The target is dihydrolipoyl dehydrogenase from Chromohalobacter japonicus, possibly a single domain of it: MDDTLRTRHPDIYAYGDIIGQAMFKHTSSYEGELAYRNSQGGAETVTYRANPHAVFSHPQIGAVGLTEAQCRDQGLDYATARVDYADIAKGRIVGAPPGFAKLIVERGSDRILDFHMIGPQAADLVHEVVIAMNAGGTAGLVRDSIHTHPSLPELVRAVFDSTA

The starting design is a 72-residue minibinder: GLYLGAGPDGEYVDSDDEEAFEAYFRNLRGYLKHYPEDTDDLVAIAIAQAEDYEADQPEAVAKYKRRLRELQ

Backbone model:
Amino acid sequence: MDDTLRTRHPDIYAYGDIIGQAMFKHTSSYEGELAYRNSQGGAETVTYRANPHAVFSHPQIGAVGLTEAQCRDQGLDYATARVDYADIAKGRIVGAPPGFAKLIVERGSDRILDFHMIGPQAADLVHEVVIAMNAGGTAGLVRDSIHTHPSLPELVRAVFDSTA
Amino acid sequence: GLYLGAGPDGEYVDSDDEEAFEAYFRNLRGYLKHYPEDTDDLVAIAIAQAEDYEADQPEAVAKYKRRLRELQ
Repeated sequence: MDDTLRTRHPDIYAYGDIIGQAMFKHTSSYEGELAYRNSQGGAETVTYRANPHAVFSHPQIGAVGLTEAQCRDQGLDYATARVDYADIAKGRIVGAPPGFAKLIVERGSDRILDFHMIGPQAADLVHEVVIAMNAGGTAGLVRDSIHTHPSLPELVRAVFDSTA
Repeated sequence: GLYLGAGPDGEYVDSDDEEAFEAYFRNLRGYLKHYPEDTDDLVAIAIAQAEDYEADQPEAVAKYKRRLRELQ
């Protein structure tokens, strides 16, 4: 069976092979299409939508944004942070599973550049960051939102707090 | 065999289904191509989780650990 064909077909979900490459291709194609429409008399502006990816492996993975290499290639001035599941209250309650959340934010603007998690429910937990990015929010939107206690979303808040 | 995470339809990957097992690792390699700095941590986490099943399925866990270490 040709698993690479399933990976490349839009109706087949093989998340790990698609993560960064698909985001690059989507962004480039979107920019090209927008430029074409604008040359035809349009006045549309570029809107970069947060496009999350998940790998439903063991452990789970959830990711959204630019890799650190991409941030460097674009000349961005950024900070990084990491917090482990074991370092928050809910993580300890569920047995201190291994895993972490990582964040990249742009200095000065506080723009969310990248967020990813490896560990329990990572594919679910990434979505508050996706929504914050799609709403045009900075890292402060996540950092200043009330998170339930004790809960795994407190890991997301904790990593955002560490870049404040 | 081990029943590992799967795609969005909720099906687990059986480590004895060699085509599905290969696709599982192809997805992990795809992720690590873009997040190579996570390789050692991901492998360590996955190995630690797999060891919870070692008493029940020692050969399947050993096979999975070998494949995980190949990511490094």

The site spans target strands bearing Val55, Ile61, Phe100, Lys102, His116 and Ile118, bordered by the Phe56 to Pro59 loop. All structures and changes in binding here are predictions, not measurements. Each step makes replacements in the incumbent, the best binder so far.

What happens if we change asparagine 27 to arginine and tyrosine 35 to phenylalanine? Asn27 grazes target Val55, while Tyr35 rests against target Ala63, Thr67 and His116 and hydrogen-bonds to Asp114. Predicted affinity is much lower. No reliable pose emerges, so contacts cannot explain why.

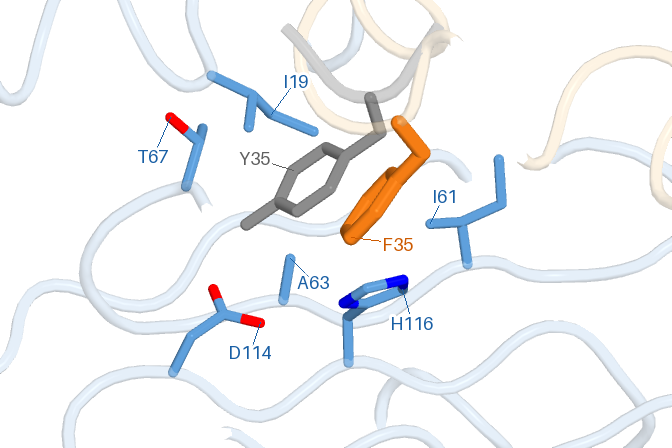
Tyrosine 35 to phenylalanine, overlaid on the earlier pose near target Asp114 and His116, with the old side chain gray, the new orange and target residues blue. The close-ups each come from a single predicted structure, whose polar contacts are dashed; the text follows the consensus of the predictions, so the two can differ.

How about alanine 6 to methionine with isoleucine 45 to valine? Ala6 shares a backbone hydrogen bond with target Phe56, and Ile45 touches target Pro59, Pro98 and Phe100. The pair is computed to be very unfavorable. The binder's placement is uncertain, and neither replacement can be blamed alone.

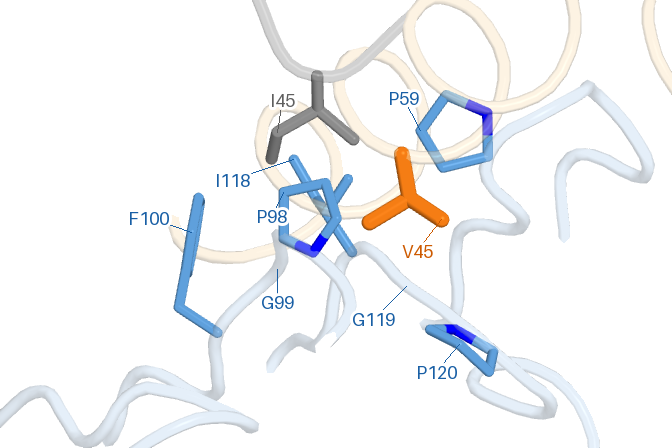
Isoleucine 45 to valine, overlaid on the earlier pose near target Pro59, Pro98 and Phe100.

What follows from glutamate 19 to asparagine and leucine 42 to methionine? Glu19 has no lasting partner, whereas Leu42 sits among target Pro59, Ile61 and Ile118. The modelled interaction gets weaker. The pose is doubtful, but this hydrophobic patch may prefer branched leucine to flexible methionine.

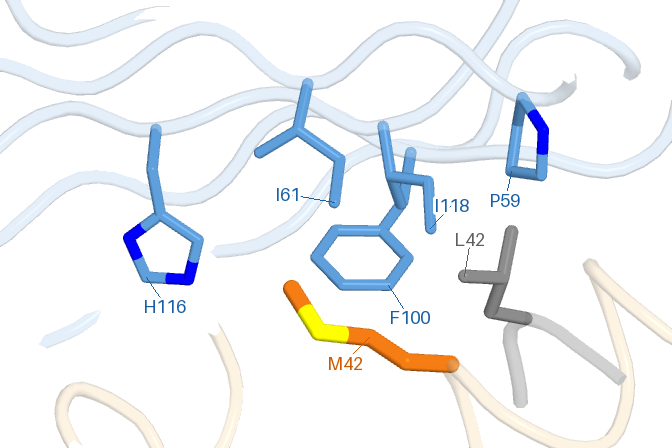
Leucine 42 to methionine, beside target Pro59, Ile61 and Ile118.

What of alanine 6 to glycine, alanine 23 to glycine and tyrosine 24 to phenylalanine? Ala6 pairs with target Phe56, Ala23 is unengaged, and Tyr24 lies on target Ser57 while hydrogen-bonding to the His58 backbone. This step is predicted to weaken binding greatly, leaving no trustworthy pose. Glycines may loosen the fold, and phenylalanine lacks the bonding hydroxyl.

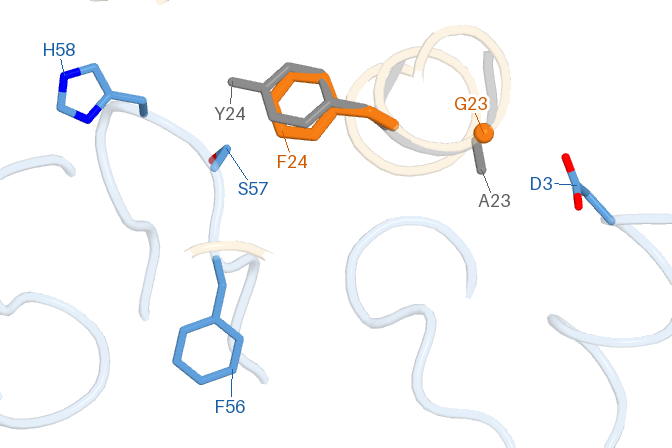
Tyrosine 24 to phenylalanine and alanine 23 to glycine, overlaid on the earlier pose near target Ser57 and His58.

Where do asparagine 27 to aspartate and tyrosine 31 to leucine lead? Asn27 skims target Val55, and Tyr31 covers target Ile61 and Ile118. Predicted affinity is far lower. The complex is unresolved, though leucine plausibly covers less surface than the ring.

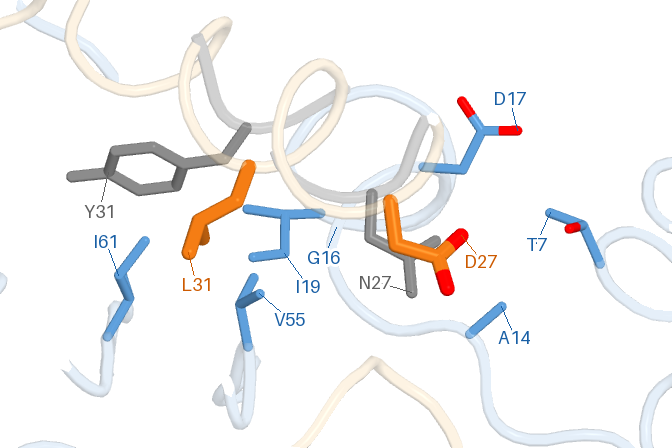
Tyrosine 31 to leucine and asparagine 27 to aspartate, overlaid on the earlier pose near target Val55 and Ile61.

And tyrosine 31 to asparagine with leucine 42 to proline, where both original residues touch target Ile61 and Ile118? The modelled interaction gets much weaker. Without a dependable pose, we can only suspect lost hydrophobic contact and a proline disturbing the binder's second helix.

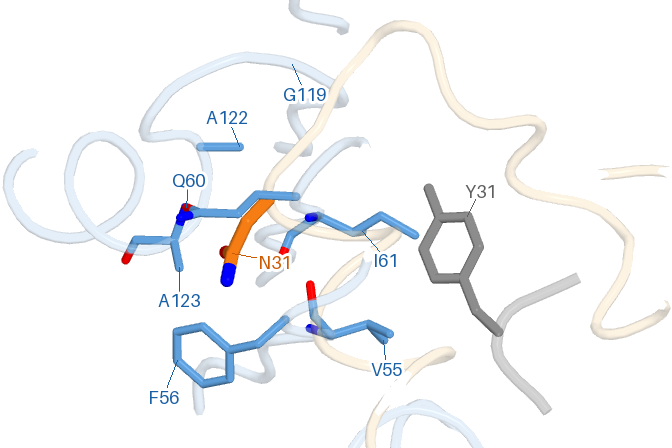
Tyrosine 31 to asparagine, overlaid on the earlier pose near target Val55 and Ile61.

What do tyrosine 24 to phenylalanine, glycine 30 to lysine and glutamate 37 to glutamine do? Tyr24 bonds to the target's His58 backbone, Gly30 has no regular partner, and Glu37 lies near the similarly charged target Glu68. The combination is computed to be strongly unfavorable, with placement uncertain. The missing hydroxyl is again a suspect, though never tested alone.

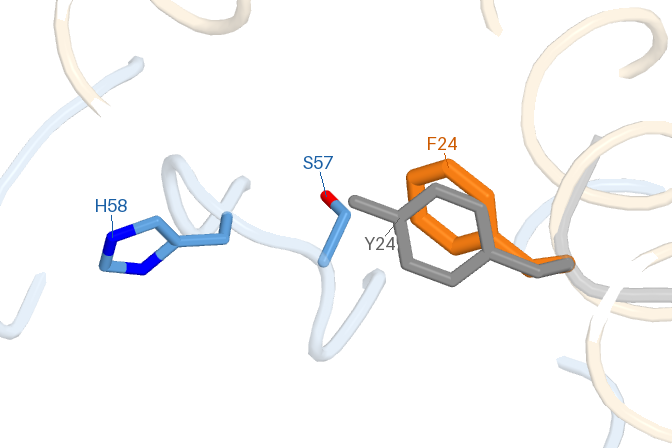
Tyrosine 24 to phenylalanine, overlaid on the earlier pose beside target Ser57 and His58.

What would you expect from aspartate 38 to tyrosine, isoleucine 45 to valine and glutamine 49 to arginine? On the target, Asp38 salt-bridges Lys102, hydrogen-bonds to His116 and touches Phe100 and Ile118. The binder's Ile45 meets target Pro59, Pro98 and Phe100, and its Gln49 meets target His58 and Pro59. Predicted affinity is much higher, and this becomes the incumbent.

In a shifted pose, Tyr38 lies against target Phe100, Lys102 and His116, Val45 adds target Gly99 and Ile118, and Arg49 touches target His58 and Pro98. Binder Leu4 and Tyr31 gain hydrogen bonds to target His58 and His116 respectively, while binder Tyr35 and Tyr64 lose theirs. Broader aromatic packing may outweigh the salt bridge, but the replacements share the credit.

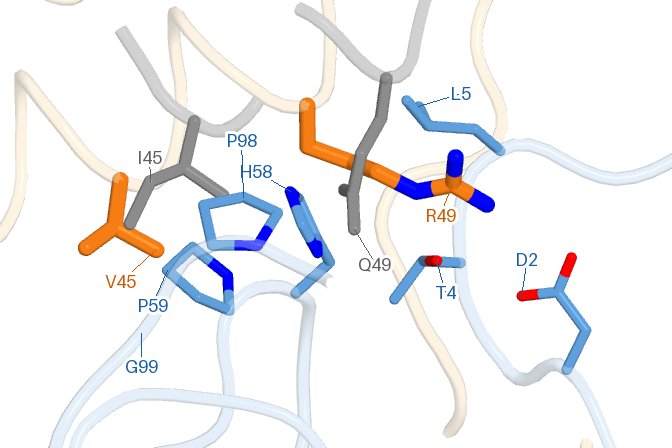
Isoleucine 45 to valine and glutamine 49 to arginine, near target His58, Pro59 and Pro98.

How do tyrosine 3 to glutamate and leucine 4 to methionine fare? Tyr3 touches target Thr7, and Leu4 pairs backbones with target His58. They are predicted to weaken binding. The binder moves, Glu3 finds no stable partner, and Met4 only brushes His58, suggesting a loosened strand edge.

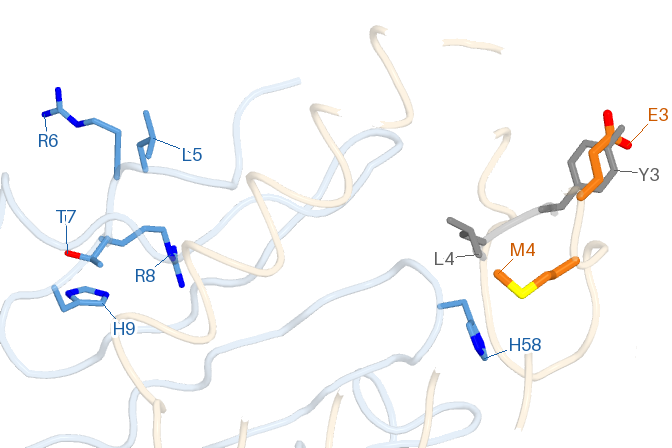
Tyrosine 3 to glutamate and leucine 4 to methionine, near target Thr7 and His58.

What about histidine 34 to lysine and alanine 44 to arginine? His34 leans on target His53, while Ala44 is unengaged. The modelled interaction gets stronger, and both carry forward. Lys34 merely grazes target His53 and Thr67, and Arg44 approaches the similarly charged target Arg82, which hardly explains the gain. The shifted pose may: Tyr31 now reaches target His53, and Tyr38 hydrogen-bonds to target Lys102.

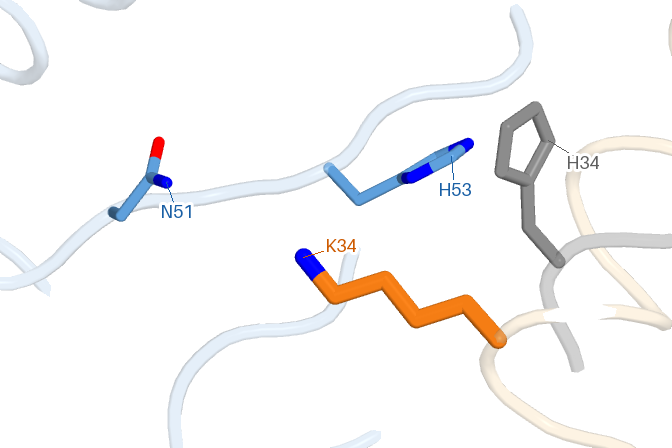
Histidine 34 to lysine, beside target Asn51 and His53.

Which way do tyrosine 12 to glutamate and tyrosine 53 to aspartate take us? Tyr12 has no consistent contact, while Tyr53 rests on target His9, Ile12 and Tyr13. The step is computed to be favorable, giving a new incumbent. Neither new carboxylate holds the target, so the benefit may come from repositioning: Leu42 meets target Ile118, Val45 regains target Phe100, and Arg49 hydrogen-bonds to target His58.

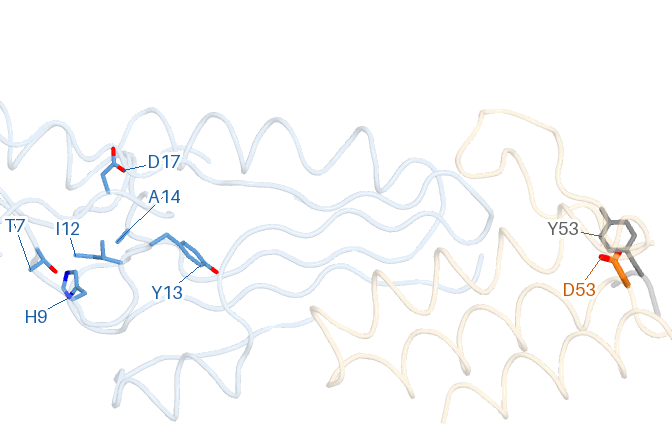
Tyrosine 53 to aspartate, near target His9, Ile12 and Tyr13.

What comes of leucine 4 to methionine, arginine 44 to histidine and arginine 49 to methionine? Leu4 and Arg49 hydrogen-bond to target His58, and Arg44 neighbors target Arg82. Predicted affinity is far lower. Met4 keeps the backbone bond, His44 is disengaged, and Met49 touches target His58, Pro59 and Pro98 without hydrogen bonding. That loss may matter, as may losing Ala6's backbone bond to target Ser57.

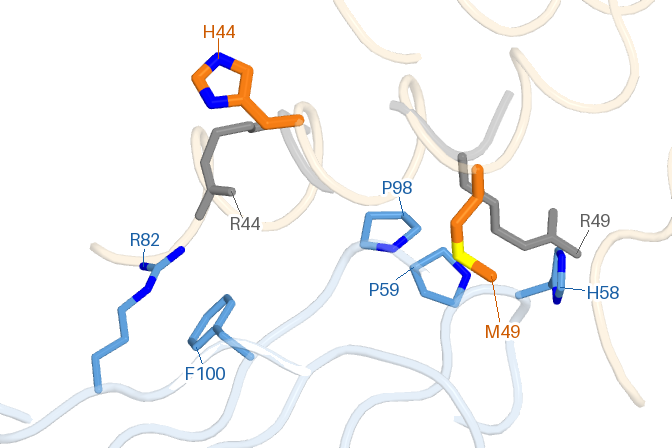
Arginine 49 to methionine and arginine 44 to histidine, near target His58, Arg82 and Pro98.

What if we change lysine 34 to glutamine and tyrosine 38 to aspartate? Lys34 skims target His53 and Thr67, while Tyr38 contacts target Phe100 and His116 and hydrogen-bonds to Lys102 and Asp114. The modelled interaction gets much weaker. Neither new residue keeps a partner, the pose moves, and binder Leu4 and Ala6 lose their backbone bonds. The ring probably anchors this arrangement.

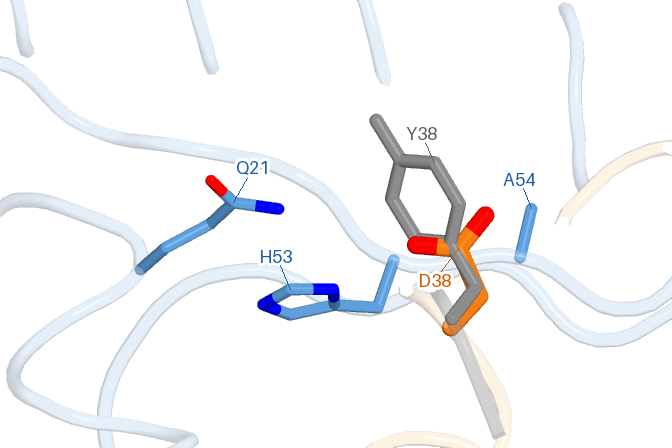
Tyrosine 38 to aspartate, with the old binder overlaid on the new pose near target Gln21, His53 and Ala54.

How do leucine 4 to phenylalanine, tyrosine 31 to tryptophan and tyrosine 38 to proline compare? Leu4 bonds to target His58, Tyr31 spans target His53, Val55 and Ile61 and bonds to His116, and Tyr38 occupies the target's Phe100 and Lys102 patch. They are predicted to weaken binding sharply. After a shift, Phe4 touches target His58, Trp31 target His53 and Val55, and Pro38 target Ile61. Packing apparently fails to repay the lost hydrogen bonds.

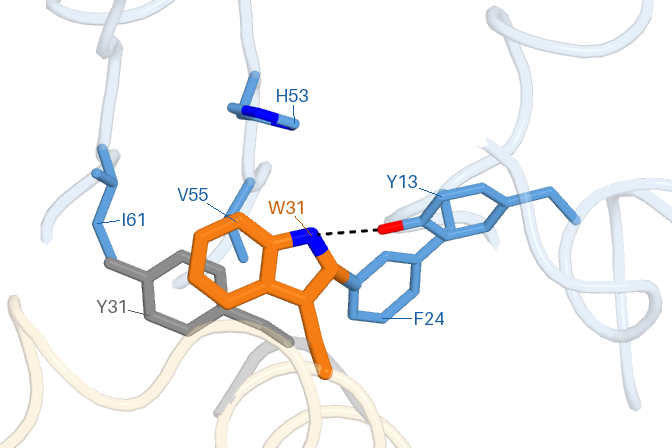
Tyrosine 31 to tryptophan, with the old binder overlaid on the new pose near target His53, Val55 and Ile61.

And leucine 4 to phenylalanine with glutamate 37 to methionine and alanine 48 to leucine? Leu4 pairs with target His58, and Ala48 touches target Pro98. Glu37 now salt-bridges target Lys102 and bonds to the Glu68 and Ala69 backbones. Predicted affinity is lower. In the altered pose, Phe4, Met37 and Leu48 simply rest on target His58, Thr67 and Pro98 respectively, so lost polar links are a likely cost.

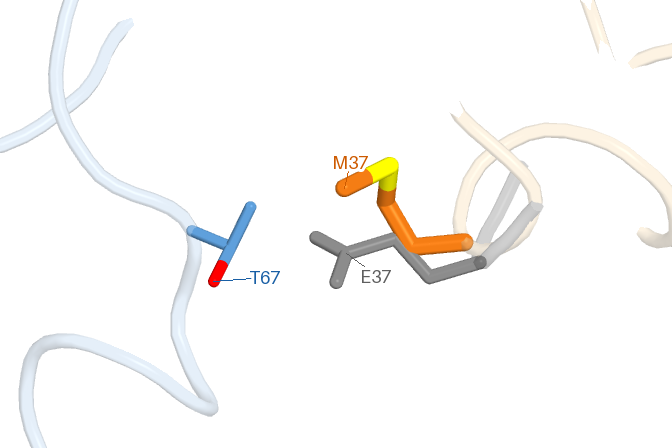
Glutamate 37 to methionine, with the old binder overlaid on the new pose beside target Thr67.

What results from tyrosine 24 to isoleucine and tyrosine 38 to asparagine? Tyr24 bonds to the target's His58 backbone, and Tyr38 to target Lys102 and Asp114. The pair is computed to be very unfavorable. Ile24 retains only packing against target Ser57, while Asn38 bonds to target Lys102 and His116 but leaves Phe100. These positions seem to need packing and hydrogen bonding together.

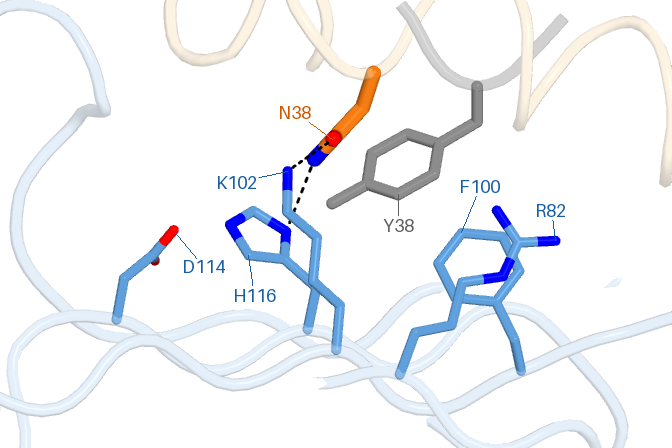
Tyrosine 38 to asparagine, near target Phe100, Lys102, Asp114 and His116.

What do you make of tyrosine 3 to histidine, leucine 28 to isoleucine and alanine 46 to leucine? Tyr3 brushes target His58, Leu28 grazes target Val55, and Ala46 sits on target Pro59. The modelled interaction gets weaker. His3 still brushes His58, Ile28 meets target Ser57, and Leu46 contacts His58 and Pro59. Binder Leu4 and Ala6 lose their backbone bonds, perhaps because added bulk crowds the target loop.

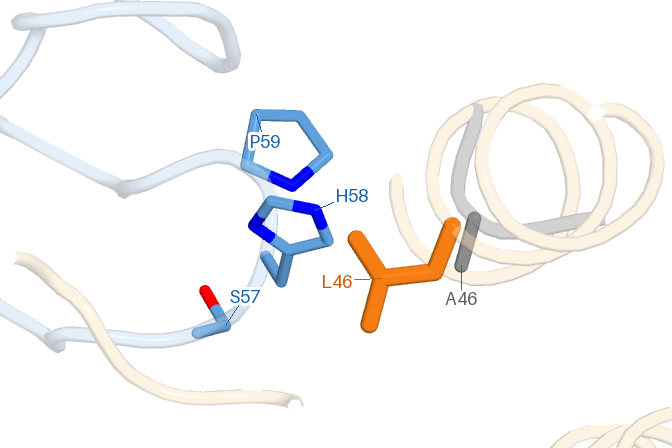
Alanine 46 to leucine, beside target Ser57, His58 and Pro59.

The best design carries Glu12, Lys34, Tyr38, Arg44, Val45, Arg49 and Asp53, with a confidently modelled interface and far higher predicted affinity than the start: GLYLGAGPDGEEVDSDDEEAFEAYFRNLRGYLKKYPEYTDDLVRVAIARAEDDEADQPEAVAKYKRRLRELQ

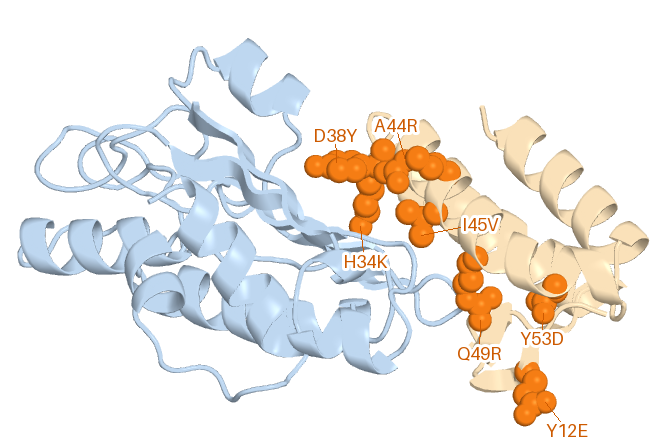
The final complex, with the target pale blue, the binder pale orange and side chains that differ from the start as orange spheres.

What, then, does this target want? The predictions favor tyrosines that both pack and hydrogen-bond: binder Tyr38 at target Phe100, Lys102 and Asp114, Tyr31 at target Val55, Ile61 and His116, and Tyr24 at target Ser57 and His58. They also favor keeping Tyr35 over target Ala63 and Thr67, aliphatic Leu42 and Val45 against target Pro59 and Ile118, and acidic Glu37 beside target Lys102. The target loop is held by the binder's backbone at positions 4 and 6 and by the long, hydrogen-bonding Arg49.

Because replacements always come in groups, each preference is an inference. With that caution, the predictions argue against trading those tyrosines for smaller or less polar side chains, putting proline into the interface, stripping polar groups from positions 37 and 49, and adding bulk beside the target loop.